Editing a minibinder against a DinB superfamily protein

The target is a DinB superfamily protein from Planctomycetia.

Target sequence: MTPGRRTLQFQDFQEIHADVERLLKGHTKLGAWSLSQVCDHLAATTRRAVETPADAPQDLSLRVGDARRDQVLTSGILPEGIPMPAGAAAPEDGDPREAAGRLREALAALEASPGPAAPHRLFGPLTKDQWRRLACIHCAHHLSFIIPADGGTV

Starting binder: GIEVLSFELEQDDEDPTKYKATLEAEVNGKRYIGKFEITYEDDEWEFDWISVYDADEEPNPEDRDFDVGDDAEKIVKLAKKLIDKELQ

The two are predicted to dock like this:
């Protein structure tokens, strides 16, 4: 456990947006990623899922069993050992207000869609509710390293 | 290029359908360790879990993600080939 890291559990996208608005008023960070980098990573990942067409070439060689998928979606905890994006740097640092806007738009696009058509590379086909849950888990993971200046405790 | 440095596949002591594989390999000179949990039953196997990390650094929780990086993907695919060969 990283000292001082927040324990976050988002039940819907509105809670994510409320947290990001709190962080925009002032924050520090425990890790290497700035708030803008966190928001842009989350936005890009979400947008990729929404925008991948059903007929895009699929490589499911990395797929894990449904039991582990269900464990992650239930617990809300990103497991140890998920492959790093080695050599894939965080997004370029920028204006966190603009990055927060991009995250808001990406999550809105997911909500407005029937759900991503292509399977998740690790977890296989997911329902829209499972994609929503996964987005909340992913946001909670990365935002937990950003600490609001108003003394945000877990 | 990819170079295998070591590979081990061990059956679980209590459940004969469960295996663990450990692969150390280099991708373009960078060393990785892959650890894999596997179920093998009825002449078919599948991953129960996959993990790949930098062999030379402590795992960093901030780097965890649901997206799979390019080098990690190569390690997993290499592991899949080695497991296929061993379990045939």
């Amino acid at each position: 456990m990283t000292p001082g890291r927040r324990t976050l559990q988002f039940q819907d996208f509105q809670e994510i947006h409320a947290d990001v608005e709190r962080l925009l008023k002032g924050h520090t960070k425990l890790g290497a990623w700035s708030l803008s980098q966190v928001c842009d990573h989350l936005a890009a990942t979400t947008r990729r899922a929404v925008e991948t067409p059903a007929d895009a070439p699929q490589d499911l060689s990395l797929r894990v069993g449904d039991a582990r998928r269900d464990q992650v979606l239930t617990s809300g905890i990103l497991p140890e050992g998920i492959p790093m994006p080695a050599g894939a740097a965080a997004p370029e640092d920028g204006d966190p207000r603009e990055a927060a806007g991009r995250l808001r738009e990406a999550l809105a696009a997911l909500e407005a869609s029937p759900g991503p058509a292509a399977p998740h590379r690790l977890f296989g086909p997911l329902t829209k509710d499972q994609w929503r849950r996964l987005a909340c888990i992913h946001c909670a993971h990365h935002l937990s390293f950003i600490i609001p200046a108003d003394g945000g405790t877990v | 290029g990819i170079e295998v440095l070591s590979f081990e596949l061990e059956q679980d002591d209590e459940d004969p359908t469960k295996y663990k594989a450990t692969l150390e390999a280099e991708v373009n000179g960078k060393r990785y360790i892959g650890k894999f949990e596997i179920t093998y039953e009825d002449d078919e196997w599948e991953f129960d879990w996959i993990s790949v990390y930098d062999a030379d650094e402590e795992p960093n929780p901030e780097d965890r993600d649901f997206d799979v990086g390019d080098d990690a993907e190569k390690i997993v695919k290499l592991a899949k080939k080695l497991i296929d060969k061993e379990l045939q």

All structures and binding changes here are predicted by a computational model, and none is measured.

What do D63M and F66L do to the starting binder, our first incumbent? In a binder loop, D63 rests against target M84, and F66 nestles among target V72, L78, I82, F123, L134, I137 and H138.

Result: Predicted binding is weaker, so the edits are dropped. M63 meets target W33 instead, and L66 reaches only target F123 and H138. Leucine probably fills this largely hydrophobic pocket less fully than phenylalanine, though D63M may contribute.

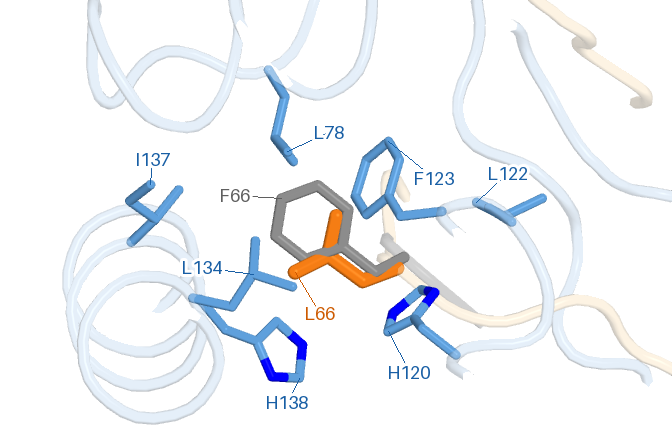
F66L, with the old side chain in gray, the new in orange, and target residues, including F123, L134 and H138, in blue. The close-ups each come from a single predicted structure, whose polar contacts are dashed; a bond that most other predictions lack is treated as absent in the text.

What happens with E37L and A72M? The binder's E37, on strand 3, forms a salt bridge with target R68, and its helix residue A72 sits against target P83.

Result: The variant is predicted to bind far worse and is set aside. Its placement is too uncertain to show new contacts. Leucine cannot form the salt bridge, and methionine may be too bulky for alanine's place.

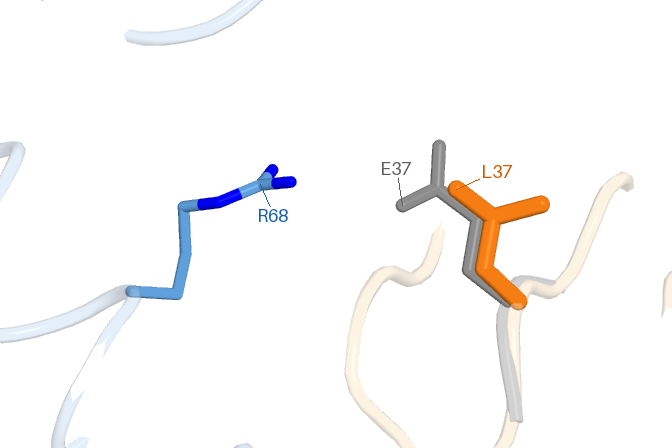
E37L beside target R68, with the variant overlaid on the incumbent's pose.

How does the binder's helix take D71L and A72V? D71 only grazes target A86, while A72 lies against target P83.

Result: Predicted binding is much weaker, and the incumbent stays. Again the binder cannot be placed reliably. Both rounds that enlarge A72 end this way, suggesting limited room, but neither tests that position alone.

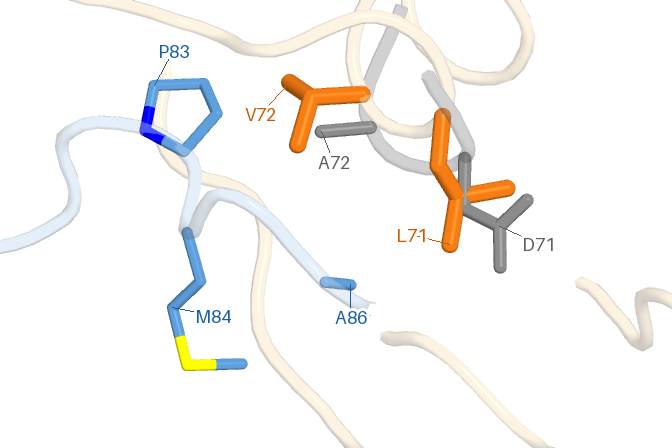
D71L and A72V near target P83, M84 and A86, with the variant overlaid on the incumbent's pose.

What about D65S with K80R? The binder's loop residue D65 hydrogen-bonds to target H41 and H138, and its helix residue K80 leans on target S61.

Result: This pair is predicted to bind worse and is not kept. R80 adds hydrogen bonds to the backbone of target L60 and S61, but S65 loses the histidine bonds. Binder W49, R64 and F66 also shed contacts. Serine is probably a poor substitute for a carboxylate that can span the histidines.

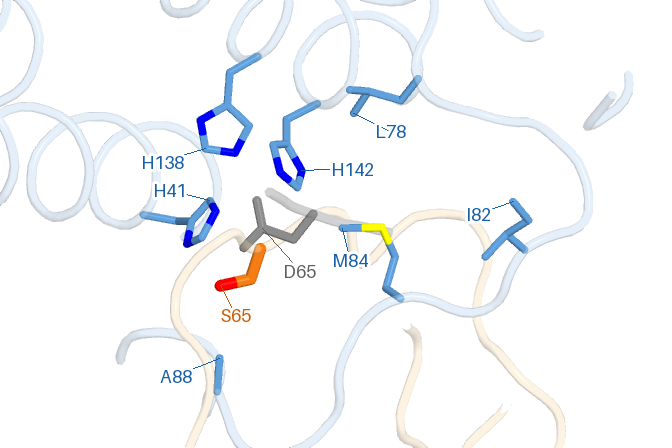
D65S among target residues including H41, H138 and H142.

What follows from E62D and R64H in the binder's loop? E62 touches target G31, W33 and F145 and hydrogen-bonds to the backbone of A32 and W33. R64 pairs with target E80 and bonds to L78 and H141, but lies near the target's positive R5.

Result: Predicted binding is far weaker, leaving the incumbent in place. D62 loses target W33, H64 makes only glancing contacts, and binder D65 loses its bond to target H41. Aspartate may be too short to do glutamate's job, though either edit could have loosened the loop.

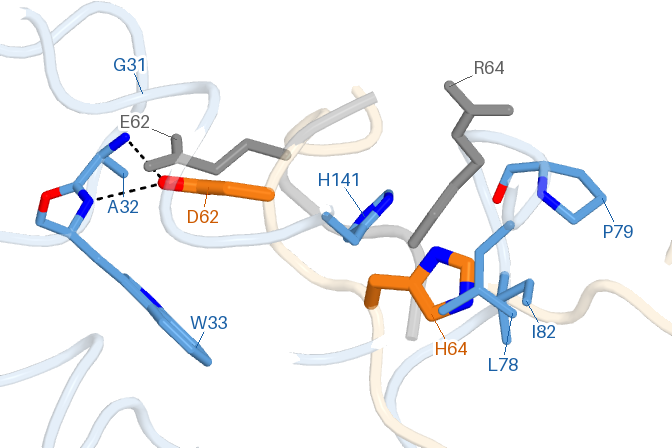
E62D and R64H with target residues including A32, W33, L78 and H141.

How do E73D and V76I fare? Both binder helix residues touch target L62, and E73 also forms a salt bridge with target R121 while lying near the target's negative D59.

Result: The variant is predicted to bind much worse and is discarded. With no dependable pose, contacts cannot explain why. A shorter acid and a larger hydrophobic side chain may upset the helix's fit around target L62.

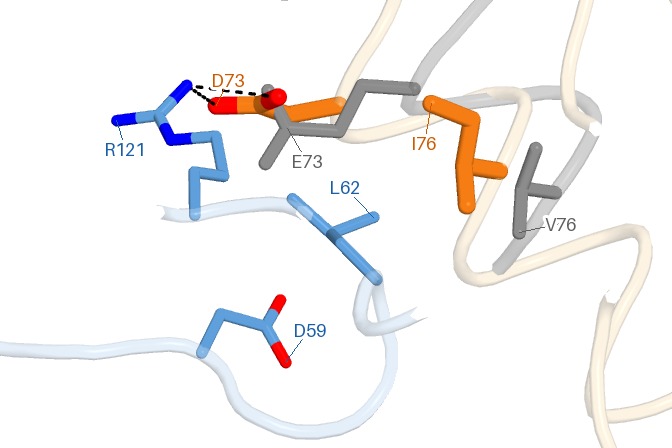
E73D and V76I beside target D59, L62 and R121.

What if R64S accompanies K80R? The binder's R64 has its salt bridge to target E80 and its like-charged neighbor, target R5, while K80 touches target S61.

Result: Predicted binding is stronger, and this becomes the incumbent. S64 fits against target L78 and P83 and keeps the bond from its own backbone to H141. R80 gains a hydrogen bond to the backbone of target S61, as binder S51 does to that of target P83. Relief of charge repulsion and the added bonds may both help. K80R also appeared in a losing pair, and neither edit can take sole credit.

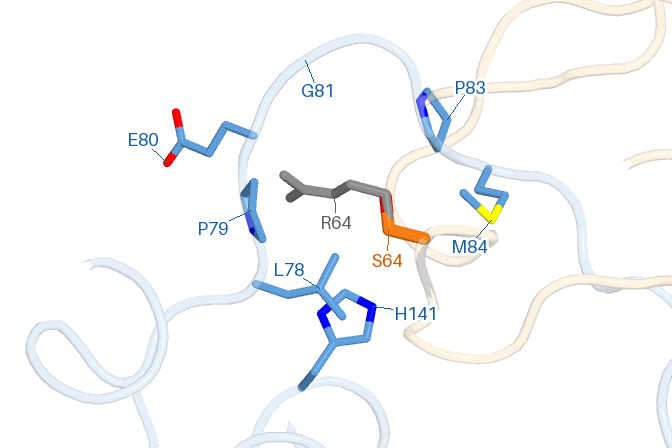
R64S with target residues including L78, E80, P83 and H141.

What do I50Y and S51T do on the binder's strand 4? In the incumbent, I50 touches target L62, M84 and L122, while S51 touches target I82 and bonds to the backbone of P83.

Result: The design is predicted to bind better, so both edits join the incumbent. Y50 hydrogen-bonds to the backbone of target L62 and lies against V64, and T51 rests on target G81. Binder D67 gains a salt bridge with target R121. Tyrosine plausibly suits this spot by offering both a ring for packing and a hydroxyl for exposed backbone, although its share cannot be separated from threonine's.

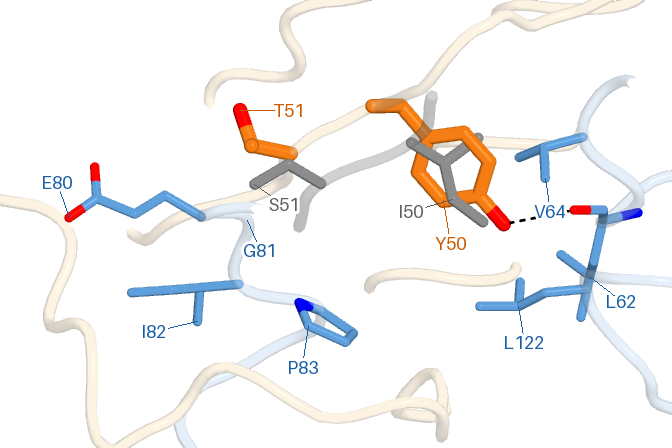
I50Y and S51T with target residues including L62, V64, G81 and P83.

How about F47M and V52F on the same strand? Binder F47 touches target V64 and shares a backbone hydrogen bond with G65, while V52 merely brushes target I82, P83 and M84.

Result: Predicted binding weakens, and the edits are dropped. M47 keeps the backbone bond but loses target V64, and F52 finds no firm contact. The likely cost is ring packing at position 47 that the new ring does not replace.

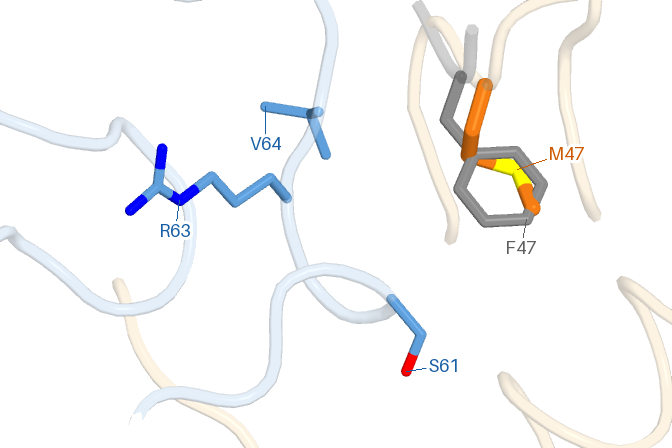
F47M near target S61, R63 and V64.

What comes of T51G with P59R? The binder's T51 rests on target G81, and its loop residue P59 has no lasting contact with the target.

Result: The pair is predicted to bind worse, so the incumbent holds. G51 only skims target P83, and R59 finds no partner. Glycine removes packing, and both edits may make the backbone more flexible.

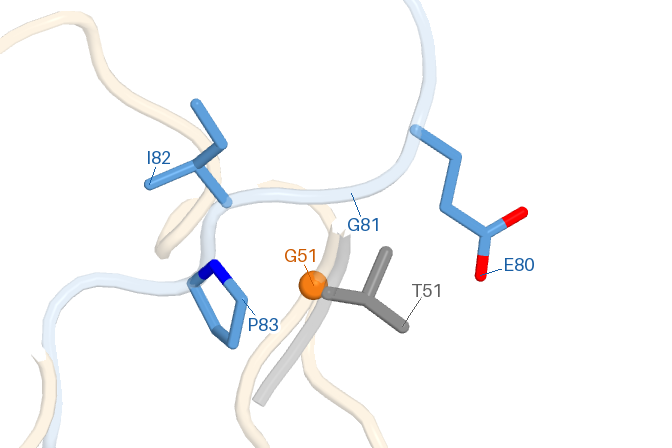
T51G beside target E80, G81, I82 and P83.

What do D65H and D67Q change in the binder's loop? D65 now hydrogen-bonds to target H41, H138 and H142, and D67 pairs with target R121.

Result: Predicted binding is weaker, and neither edit is kept. H65 has no stable contact, Q67 only grazes target A88, and binder S64 loses its bond to target H141. Together with the D65S round, this suggests that the histidine cluster prefers aspartate, though the lost salt bridge may matter too.

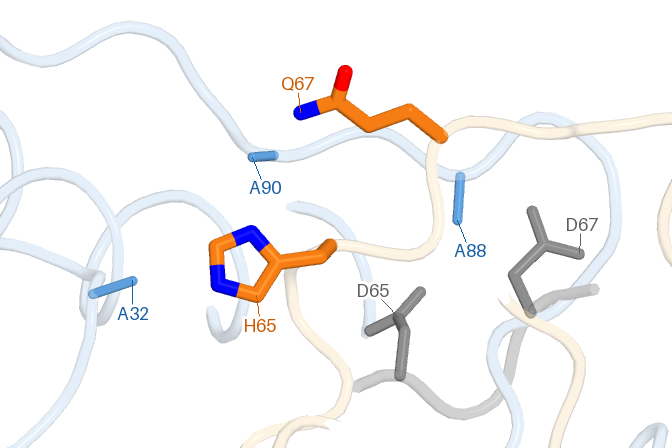
D65H and D67Q near target A32, A88 and A90, with the incumbent overlaid on the variant's pose.

Where do E46R and N60Y lead? Binder E46, on strand 4, lies against target G65, while the loop residue N60 makes no regular contact.

Result: The variant is predicted to bind worse and is set aside. Neither new side chain engages the target, and binder F47 slips off target V64. The loss probably reflects looser packing at this end of the strand.

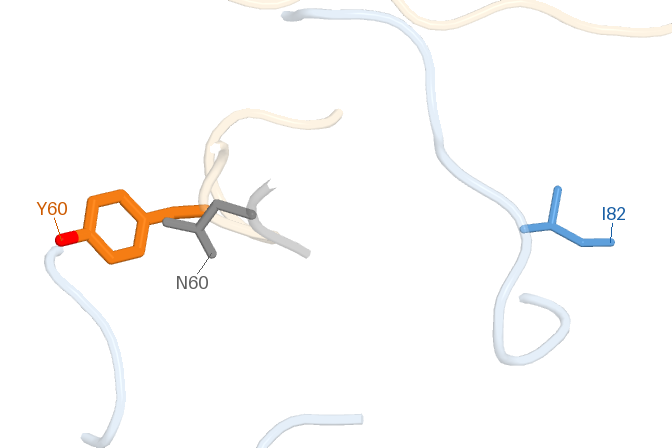
N60Y with target I82.

What happens with E62K and E73D? The binder's E62 holds the backbone of target A32 and W33, and E73 touches target L62 and pairs with R121.

Result: Predicted binding is weaker, so the incumbent remains. K62 retains only target F145, and D73 only target L62. The binder shifts, and its F66 loses part of the pocket. Lysine cannot accept hydrogen bonds from backbone amides, and aspartate may be too short to reach target R121.

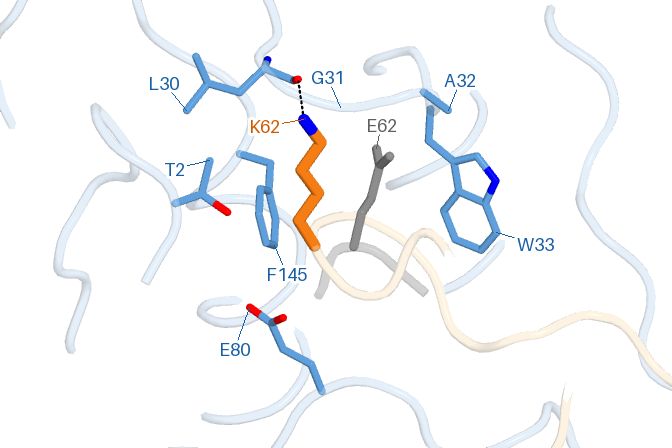
E62K with target residues including G31, A32, W33 and F145.

How do D48R and E62R compare with the incumbent? Binder D48, on strand 4, lightly touches target V64 and R68, while E62 bonds to target A32 and W33.

Result: The variant is predicted to bind far worse and is discarded. Binder R48 bonds through its backbone to target R68 but brings like charges together. R62 bonds to the backbone of target L30 and abandons A32 and W33. Repulsion and the loss of glutamate's bonds probably both count.

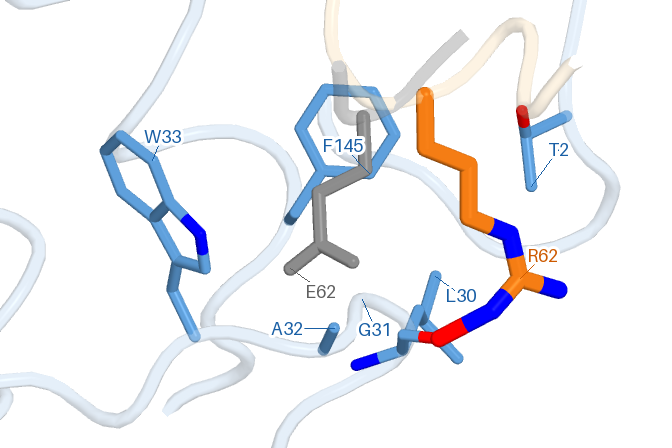
E62R with target residues including L30, G31, A32 and W33.

What about E46N with D63Q? The binder's E46 sits against target G65, and D63 now only brushes target I82, P83 and P85.

Result: Predicted binding is much weaker, and the incumbent stands. N46 loosens its contact with target G65, while Q63 reaches target W33. These modest changes do not explain so large a loss.

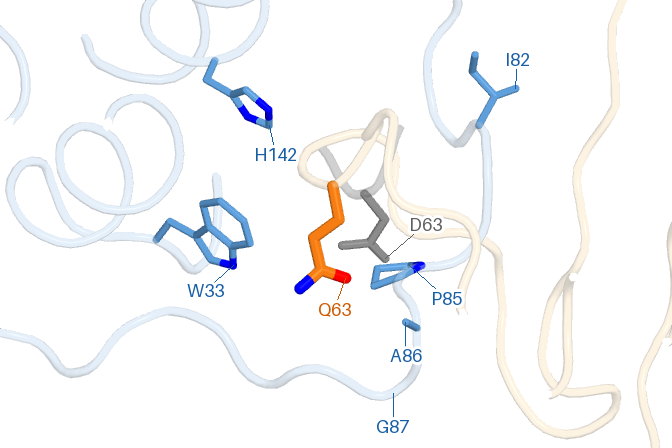
D63Q with target residues including W33, I82 and P85.

What do N60I and F66Q do to the binder's loop? N60 has no stable partner, while F66 lies among target V72, L78, F123, L134, I137 and H138.

Result: This design is predicted to bind far worse and is not kept. I60 stays unengaged, and Q66 leaves the pocket to skim target G81, I82 and M84. The binder shifts, and its W49, E62 and S64 lose contacts. A polar amide is probably a poor match for the hydrophobic pocket.

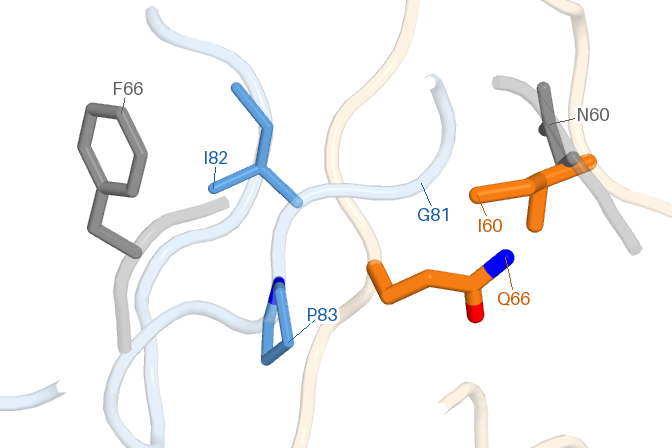
F66Q and N60I near target G81, I82 and P83, with the incumbent overlaid on the variant's pose.

How does the binder's loop take D63Y and V68F? D63 lightly touches target I82, P83 and P85, as V68 does target L62, R121 and L122.

Result: Predicted binding is weaker, and the edits are dropped. Y63 hydrogen-bonds to target W33 and lies against it and M84, while F68 gains nothing. Binder F66 loses target V72 and I137, so the new contacts may come at the expense of its fit.

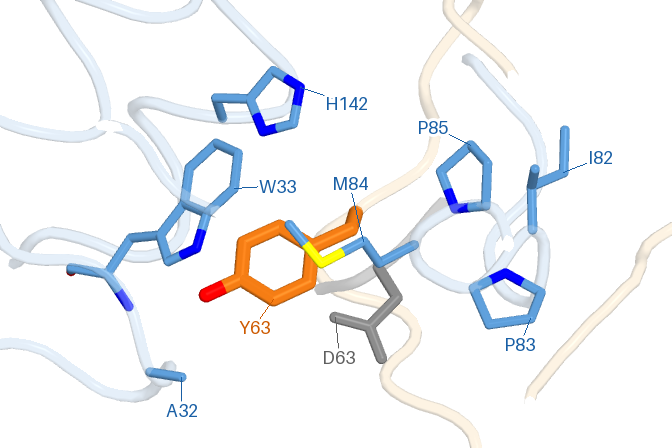
D63Y with target residues including W33, P83 and M84.

The best design overall carries I50Y, S51T, R64S and K80R, and is predicted to bind far better than the start.

Final binder: GIEVLSFELEQDDEDPTKYKATLEAEVNGKRYIGKFEITYEDDEWEFDWYTVYDADEEPNPEDSDFDVGDDAEKIVKLARKLIDKELQ

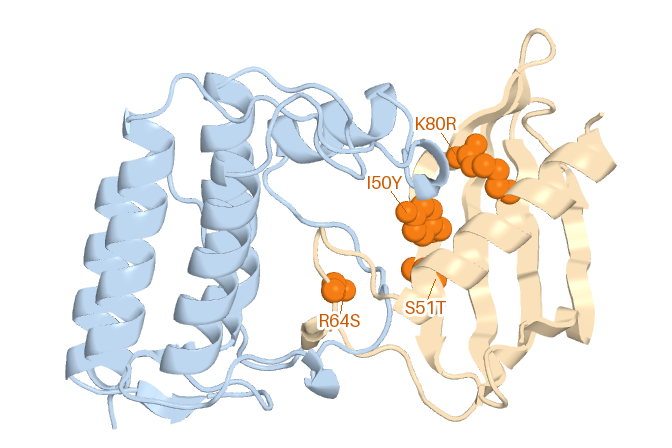
The final complex, with the target in pale blue, the binder in pale orange, and side chains that differ from the start as orange spheres.

What does this target want from a binder? In the binder's loop, the predictions favor phenylalanine at 66 for the hydrophobic pocket, aspartate at 65 for the histidine cluster, and glutamate at 62 for the backbone of target A32 and W33. Alongside these, they favor a small, neutral serine at 64 and an acid at 67 facing target R121.

On strand 4, they favor aromatic F47 and Y50 against target V64, with E46 and T51 resting on target glycines. Binder W49 also packs broadly, though it was never edited, and E37 on strand 3 pairs with target R68. The favored helix keeps a small A72, sets E73 and V76 against target L62, and bonds R80 to the backbone of target S61.

Because edits came in pairs, each preference is an inference. The predictions argue against shortening, neutralizing or reversing the interface acids, making position 66 smaller or polar, and enlarging position 72. They also give no support to reaching for target W33 from binder position 63, since every variant that made that contact is predicted to bind worse.